# Residue replacements in a nanobody directed at a halobacterial YcfA family protein

The target was a YcfA family protein from Halobacteria, possibly a single domain of it: MGRRRYSGEDVRKVLVNHGPFYVDRIRGDHYILRWEPPADHDSSSRTVPVPDHDDLSTGTLRAIGEQAGMKDFQAFLDWLDRNS

The starting binder was a nanobody (VHH) of 125 residues: QVQLVESGGGSVQAGGSLRLSCVASGDISSFSIVGWFRQAPGKEREGVAALLIVFGETYYADSVKGRFTVSLDNAKNTVYLQMNSLKPEDTALYYCAADRSIRHGLFDPSTYDYWGQGTQVTVSA

Folding the sequences together gives this model.
């Protein structure tokens, strides 16, 4: 099966609606998403710029996943697919 | 509909170990979070551990930190709760729960839509 296409809007909506992120601000053509994990854990806050583009490259998707804290890129894509 | 089924409960002496299993009838990776909860007789249901599936992050109640470990086996569609150094106060009915969204209050039962039936853990002094 060929690679699915993912828009920045789709990725942003899953991260916000099904993940723990919120839109902190917009900078140019990017939505800046943010998550502050609970203070009682050894996790740092995360900032994830998501381009507002119709067809994100695989490299951009991988960067978004890594910045969000995703351990497994294929698991990230599967999660996007199931929650889009 | 996805169903969750717990197993692995039983009786052990204090200091012992048990591993609970939570098997999903559908794809467990379709959830964003799995939580373990417990309820002792006469007490409120309390959160014990949470696994943020895609993030691979785990969170624990203070009373179990260092003793309990949650993990995921995608191939078996199963989440585990490894319970070590068990104490009599760990005696409870243990539930796994899951949700498609990660919401505020990881240990708030009201944020989880999917629940198992529970498995009993009894720890003797």
């Amino acid at each position: 099966m060929g690679r699915r296409r993912y828009s920045g809007e789709d990725v942003r909506k899953v991260l916000v609606n099904h993940g723990p992120f919120y839109v902190d601000r917009i900078r140019g053509d990017h939505y800046i998403l943010r998550w502050e994990p609970p203070a009682d854990h050894d996790s740092s806050s995360r900032t994830v710029p998501v381009p507002d583009h119709d067809d994100l490259s695989t490299g951009t998707l991988r960067a978004i996943g890594e910045q969000a804290g995703m351990k497994d890129f294929q698991a990230f894509l599967d999660w996007l697919d199931r929650n889009s | 509909q996805v169903q969750l089924v717990e197993s692995g409960g039983g009786s052990v002496q204090a200091g012992g170990s048990l591993r609970l299993s939570c098997v999903a009838s559908g794809d467990i990776s379709s959830f964003s979070i799995v939580g373990w909860f417990r309820q002792a007789p006469g007490k409120e249901r309390e959160g014990v551990a949470a696994l943020l599936i895609v993030f691979g992050e785990t969170y624990y109640a203070d009373s179990v930190k260092g003793r309990f470990t949650v993990s995921l086996d995608n191939a078996k569609n199963t989440v585990y709760l490894q319970m070590n150094s068990l104490k009599p106060e760990d005696t409870a009915l243990y539930y796994c729960a899951a949700d498609r969204s990660i919401r505020h209050g990881l240990f708030d039962p009201s944020t989880y839509d999917y629940w198992g039936q529970g498995t009993q853990v009894t720890v003797s002094a």

The site combined helical target residues (N17, H18, A68, W79, R82), strand residues (W35, R46) and loops around P20, P38 and M70. Of the nanobody's binding loops, CDR1 faced the target's W79 and R82, CDR2 covered a largely hydrophobic surface including F21, W35 and M70, and CDR3 ran along N17 to P20. Residues are numbered sequentially along each chain, without an antibody numbering scheme.

All structures and binding outcomes described here were computed, and none was measured. Each step was made on, and compared with, the best design so far, termed the reference.

## Step 1: S32L

In CDR1, S32 hydrogen-bonded to the target's H18 backbone and to W79, against which it also rested. With S32L applied, predicted binding was greatly reduced, and the replacement was discarded. The variant could not be placed reliably on the target, so its contacts were unknown. Leucine was probably too bulky for the space that serine had occupied.

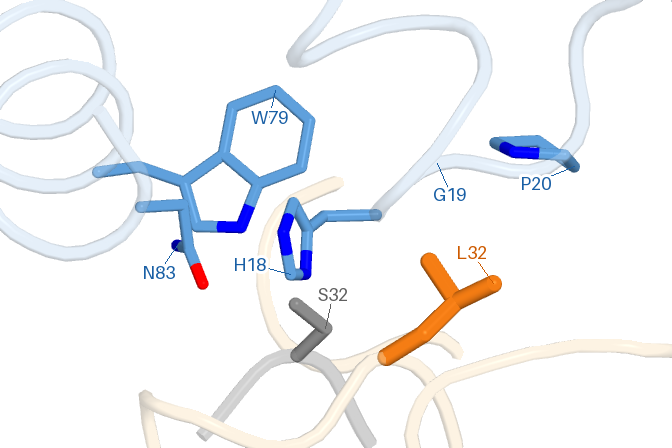
S32L is shown with the old side chain in gray, the new one in orange, and target residues H18, G19, P20, W79 and N83 in blue. In every panel, a dashed line is a polar contact in that particular model; only those that persist from model to model count as bonds in the text.

## Step 2: S30Y

S30, also in CDR1, only grazed the target's R82 and N83. The finding for S30Y was that modelled binding held roughly steady, and the starting design remained the reference. Tyrosine made the same marginal contacts, which suggested that the ring had room but little to rest against.

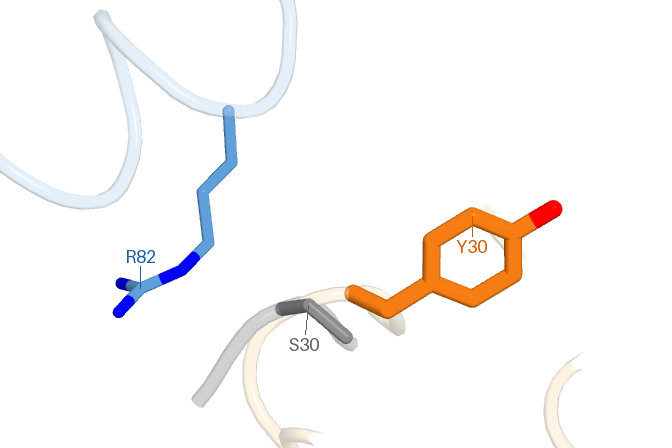
S30Y is shown with target residue R82.

## Step 3: S30D

The same serine, at the fringe of the target's R82 and N83, was replaced by aspartate. Introducing S30D produced no clear shift in predicted binding, and it was not adopted. D30 formed a salt bridge with the target's R82, but an exposed ion pair may recover little more than the cost of displacing water from its charges.

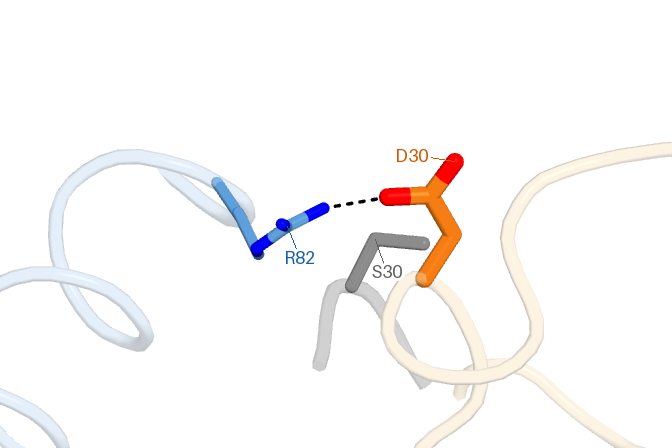
S30D is shown beside target residue R82.

## Step 4: S30N+S32A

This step changed both the peripheral S30 and S32, the hydrogen-bonding partner of the target's H18 and W79. Relative to the reference, S30N+S32A did not appreciably alter the computed association, and neither replacement was kept.

N30 merely brushed the target's R82, as A32 did W79. In CDR3, R100 and S101 lost hydrogen bonds to the target's H18 and N17, while binder residues Y59 and L106 gained packing against the target's P37 and P38, respectively. Although the replacements could have offset each other, the contrast with leucine suggested that small size mattered more than a hydroxyl at position 32.

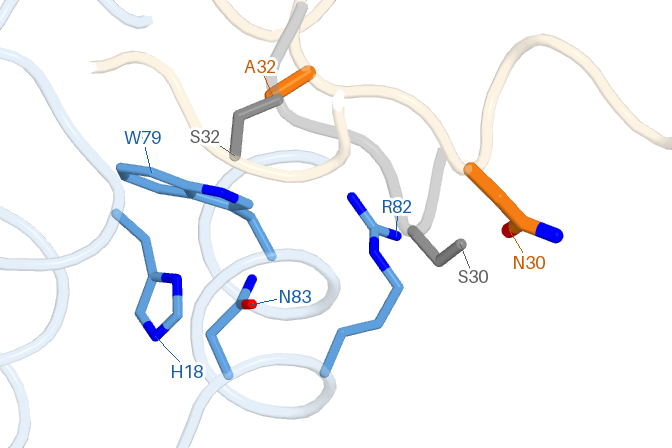
S30N+S32A is shown with target residues H18, W79, R82 and N83.

## Step 5: S29N+D113A

S29 in CDR1 lightly touched the target's W79 and R82, whereas D113 in CDR3 had no persistent target contact. The predicted effect of S29N+D113A was beneficial, and this variant became the reference.

The backbone of N29 hydrogen-bonded to the target's R82, A113 still made no stable contact, and binder S32 lost its bond to the target's H18 backbone. Asparagine may have adjusted the shape of CDR1, or removing a negative charge may have helped indirectly. Neither replacement was tested alone, so neither could be credited.

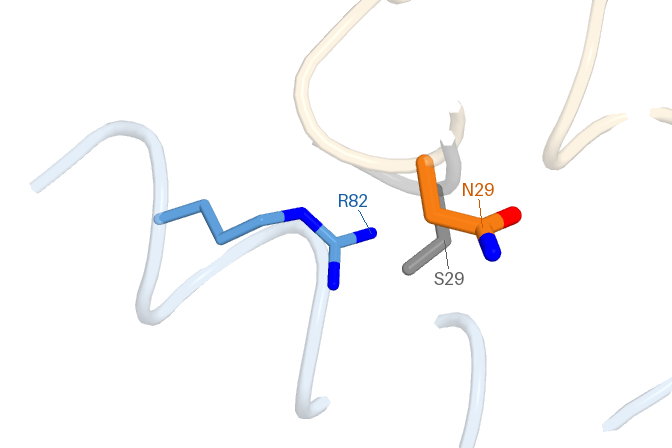
S29N is shown with target residue R82.

## Step 6: S110R

S110 in CDR3 made no lasting contact with the target. With S110R applied, binding was expected to stay about the same, and the reference stood. Arginine did not engage the target either, but other contacts shifted. Among them, binder Y59 replaced F55 against the target's W35, and binder S32 exchanged the target's W79 for the H18 backbone as a hydrogen-bonding partner. Gains and losses may have cancelled.

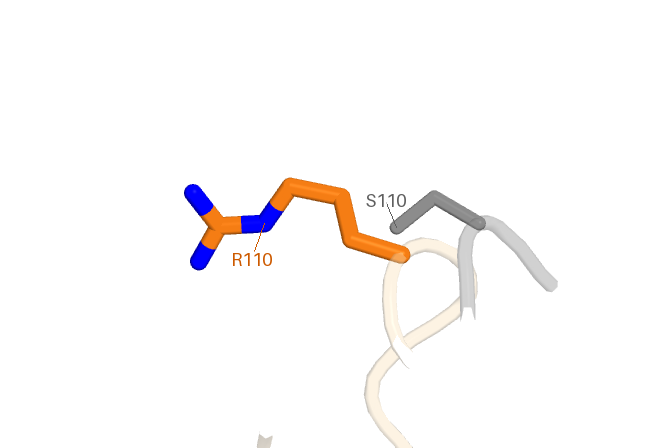
S110R is shown with no target residue close enough to be drawn.

## Step 7: S30D

In the reference carrying S29N+D113A, S30 made only glancing contact with the target's R82. The result for S30D in this background was that predicted binding improved, and the replacement was carried forward.

D30 formed a salt bridge with the target's R82, and the bridge from binder D27 to that arginine, seen in the starting design, was re-established. Binder L106 gained packing against the target's P38, while N29 lost its backbone bond to the target's R82. Acidic side chains around the arginine were a plausible source of the gain, although step 3 indicated that the benefit depended on the surrounding sequence.

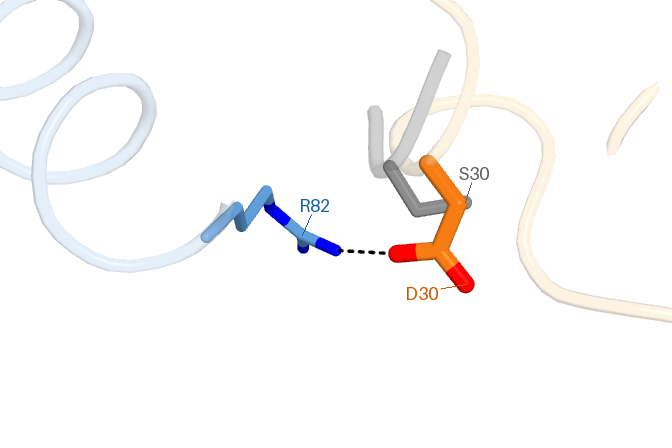
S30D is shown together with target residue R82.

## Step 8: S101N

S101 in CDR3 hydrogen-bonded to the target's N17 backbone and to H18, and also lay against that histidine. Introducing S101N brought a decline in modelled binding, so serine was retained. N101 kept only the hydrogen bond to the target's H18, and the neighbouring binder residue R100 lost its backbone bond to the same histidine. The longer amide probably could not reproduce the close fit of the hydroxyl.

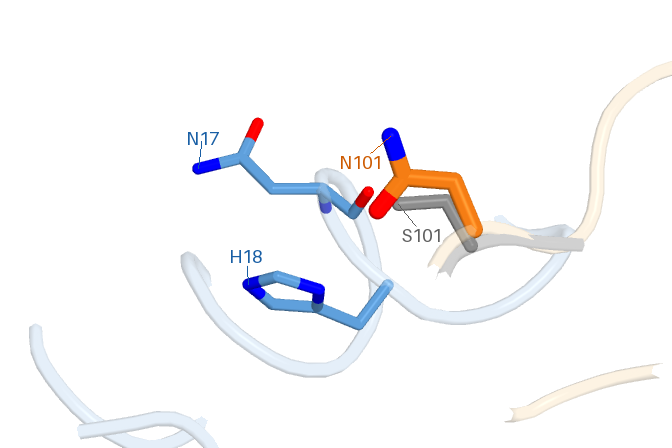
S101N is shown with target residues N17 and H18.

## Step 9: F55Y

F55 in CDR2 nestled among the target's P20, F21, W35, A68 and M70. Relative to the reference, F55Y weakened the predicted association and was rejected. Tyrosine preserved these contacts except for the target's W35. Its hydroxyl found no hydrogen-bonding partner on the target and was probably unfavourable in such nonpolar surroundings.

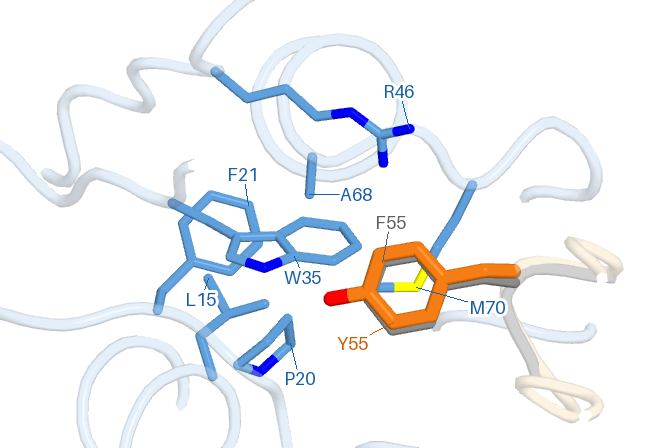
F55Y is shown among target residues including P20, F21, W35, A68 and M70.

## Step 10: Y59L

Y59 in CDR2 rested against the target's P38. The computed verdict on Y59L was that it was detrimental, and tyrosine stayed. Leucine still reached P38, and binder residues F55 and E57 gained contacts, but R100 in CDR3 lost its backbone bond to the target's H18. Aromatic rings stack well against proline, and a branched aliphatic side chain may have been a poorer substitute.

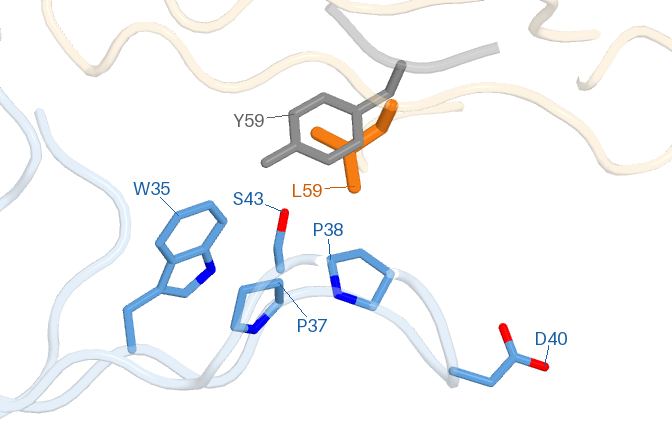
Y59L is shown with target residues W35, P37, P38, D40 and S43.

## Step 11: I102M

I102 in CDR3 lay against the target's G19 and P20 and shared a backbone-to-backbone hydrogen bond with H18. With I102M applied, predicted binding was reduced, and the reference was unchanged. Methionine kept the packing but lost the backbone bond, and binder S101 lost its hydrogen bonds to the target's N17 and H18. The β-branched isoleucine may have held this stretch of CDR3 in register better than flexible methionine did.

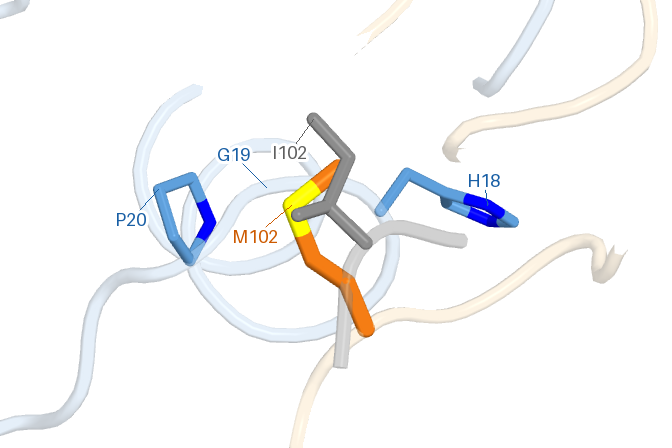
I102M is shown with target residues H18, G19 and P20.

## Step 12: S110R

Binder S110, still without a stable target contact, was replaced in a reference that now included S30D. The finding for S110R was that computed binding improved, and the variant became the reference.

R110 itself remained unengaged. Binder F55 gained packing against the target's G69 and W79, and S32 again switched its hydrogen bond from the target's W79 to the H18 backbone. In CDR3, S101 and I102 lost hydrogen bonds to that histidine. An indirect effect of charge or loop shape was possible, but the contacts did not clearly explain the gain or the difference from step 6.

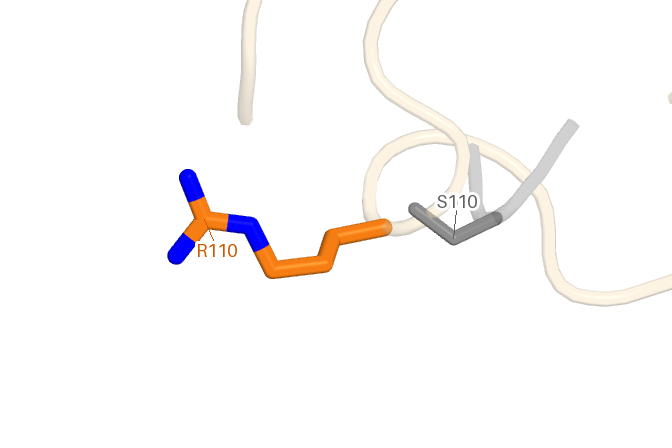
S110R is shown without target residues, none being near enough to draw.

## Step 13: D27Q

D27 in CDR1 formed a salt bridge with the target's R82. Introducing D27Q caused a large decline in predicted binding, and aspartate was retained. Glutamine made no persistent target contact, and binder Y59 lost its packing against the target's P37. Loss of the charge pairing was the likeliest cause, and the binder's nearby D30 apparently could not compensate.

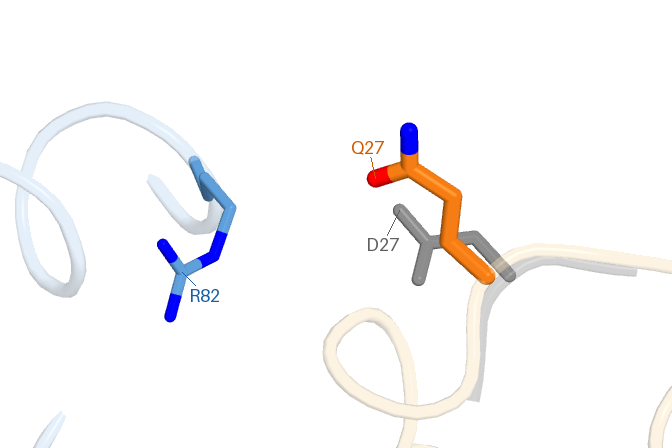
D27Q is shown with target residue R82.

## Step 14: N29W

N29 in CDR1 by now only skimmed the target's R82. Relative to the reference, N29W weakened the modelled association and was not kept. W29 gained a backbone hydrogen bond to that arginine, with no other contact changing, so the contacts did not account for the loss. The large indole may simply have been poorly accommodated in the loop.

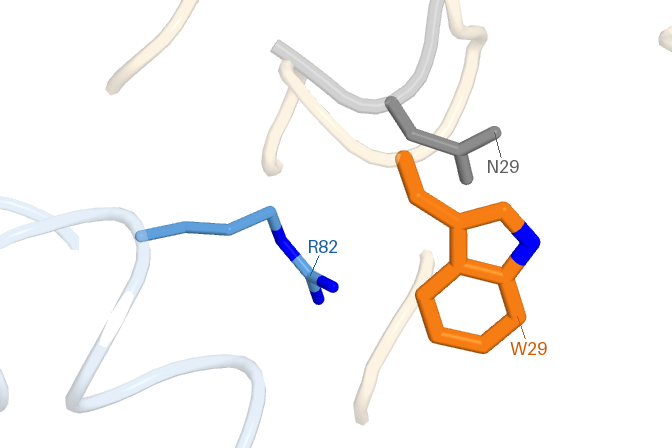
N29W is shown beside target residue R82.

## Step 15: D27Y

Binder D27, the salt-bridge partner of the target's R82, was next replaced by tyrosine. D27Y was predicted to be detrimental and was discarded. Y27 found no stable contact, and binder F55 lost its packing against the target's G69. The penalty was smaller than with glutamine, but both neutral replacements pointed to a need for negative charge at this position.

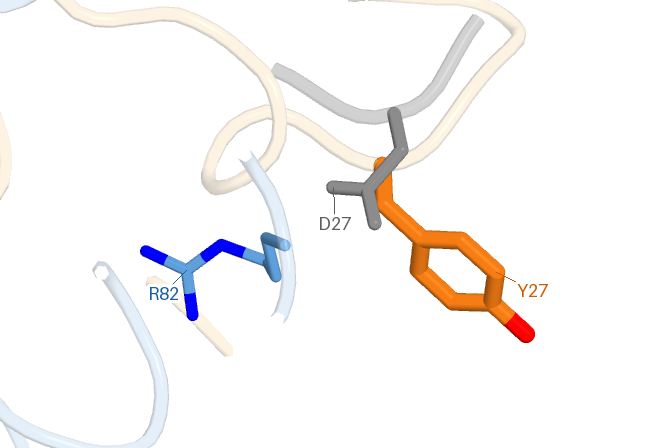
D27Y is shown with target residue R82.

## Step 16: V54Y

V54 in CDR2 sat against the target's M70 and W79. With V54Y applied, predicted binding was greatly enhanced, and the variant became the reference.

Y54 no longer packed against the target's M70 but lay along the helical residues A75, D78 and W79. It also hydrogen-bonded to the target's R82 and formed a backbone-to-backbone bond with K71. Among other shifts, binder R100 traded its backbone bond to the target's H18 for packing there and a hydrogen bond to N83, and binder S32 regained its bond to the target's W79. Tyrosine probably reached helical surface that valine was too short to cover, offering a ring for packing and a hydroxyl for the polar rim.

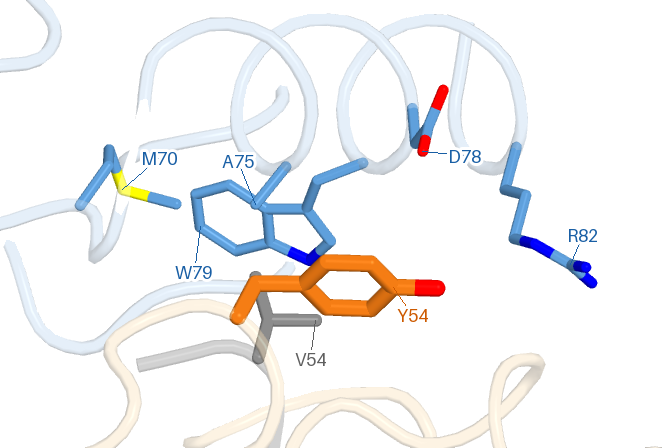
V54Y is shown with target residues M70, A75, D78, W79 and R82.

## Step 17: G56S

G56 in CDR2 made only slight contact with the target's K71. The result for G56S was that computed binding deteriorated, so glycine stayed. S56 hydrogen-bonded to the backbone of the target's G69 and M70, and binder I53 gained a backbone bond to the target's K71, while R100 in CDR3 lost its packing against the target's H18. Glycine permits backbone angles that are costly for other residues, so loop strain may have outweighed the added bonds.

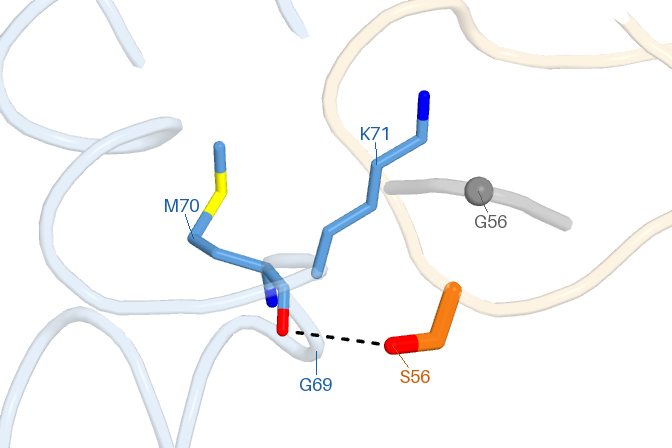
G56S is shown with target residues G69, M70 and K71.

## Step 18: L106V

L106 in CDR3 leaned on the target's P38. Introducing L106V led to a decline in predicted binding, and leucine was retained. Valine made no lasting target contact, and binder Y59 lost its packing against the target's P37, although I53 and F55 in CDR2 gained contacts. The shorter side chain probably could not reach this proline-containing loop.

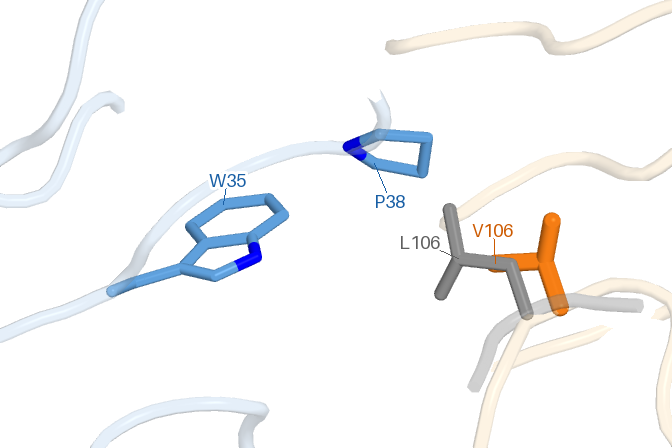
L106V is shown with target residues W35 and P38.

## The resulting design: S29N+S30D+V54Y+S110R+D113A

The best design overall was the reference established in step 16. It was predicted to bind far better than the starting nanobody, and its interface was modelled with confidence.

Its sequence was: QVQLVESGGGSVQAGGSLRLSCVASGDINDFSIVGWFRQAPGKEREGVAALLIYFGETYYADSVKGRFTVSLDNAKNTVYLQMNSLKPEDTALYYCAADRSIRHGLFDPRTYAYWGQGTQVTVSA

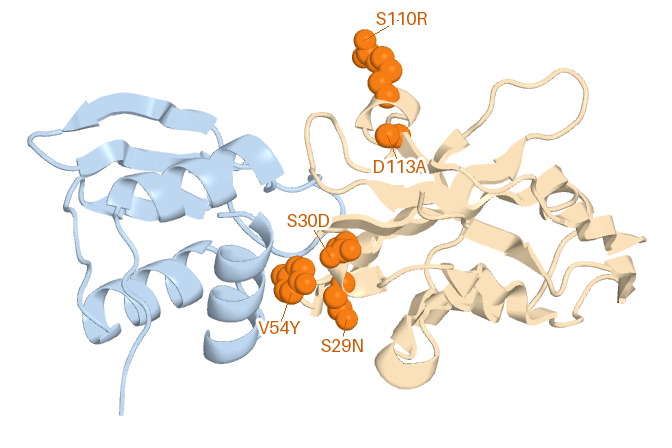
The whole final complex is shown with the target in pale blue, the binder in pale orange, and the side chains that differ from the start as orange spheres.

## What the predictions favoured at this site

The predictions favoured an aromatic core in CDR2. Tyrosine at position 54 gave the largest gain, covering the target helix from A75 to R82, whereas position 55 did better with phenylalanine against the target's nonpolar P20, F21 and M70. The target's P37 and P38 were best served by aromatic Y59 and the reach of L106. Binder L52 and E57 contacted the target's W35 and R46, respectively, but were never varied.

Around this core, the target's R82 favoured negative charge in CDR1, with aspartate at position 27 and, in a suitable background, at position 30. The target's N17 to P20 segment favoured a short hydroxyl side chain at binder position 101 and β-branched isoleucine at 102. S30D and S110R each helped only after other changes, so a neutral replacement could merit retesting in a new background.

The changes to avoid, according to the predictions, were removing the charge at binder position 27, adding a bulky side chain at 32 or tryptophan at 29, adding a hydroxyl at 55, exchanging G56 for serine, removing the ring at 59, lengthening 101 or 102, and shortening 106. As N29W and G56S showed, an extra hydrogen bond was not in itself enough to improve predicted binding.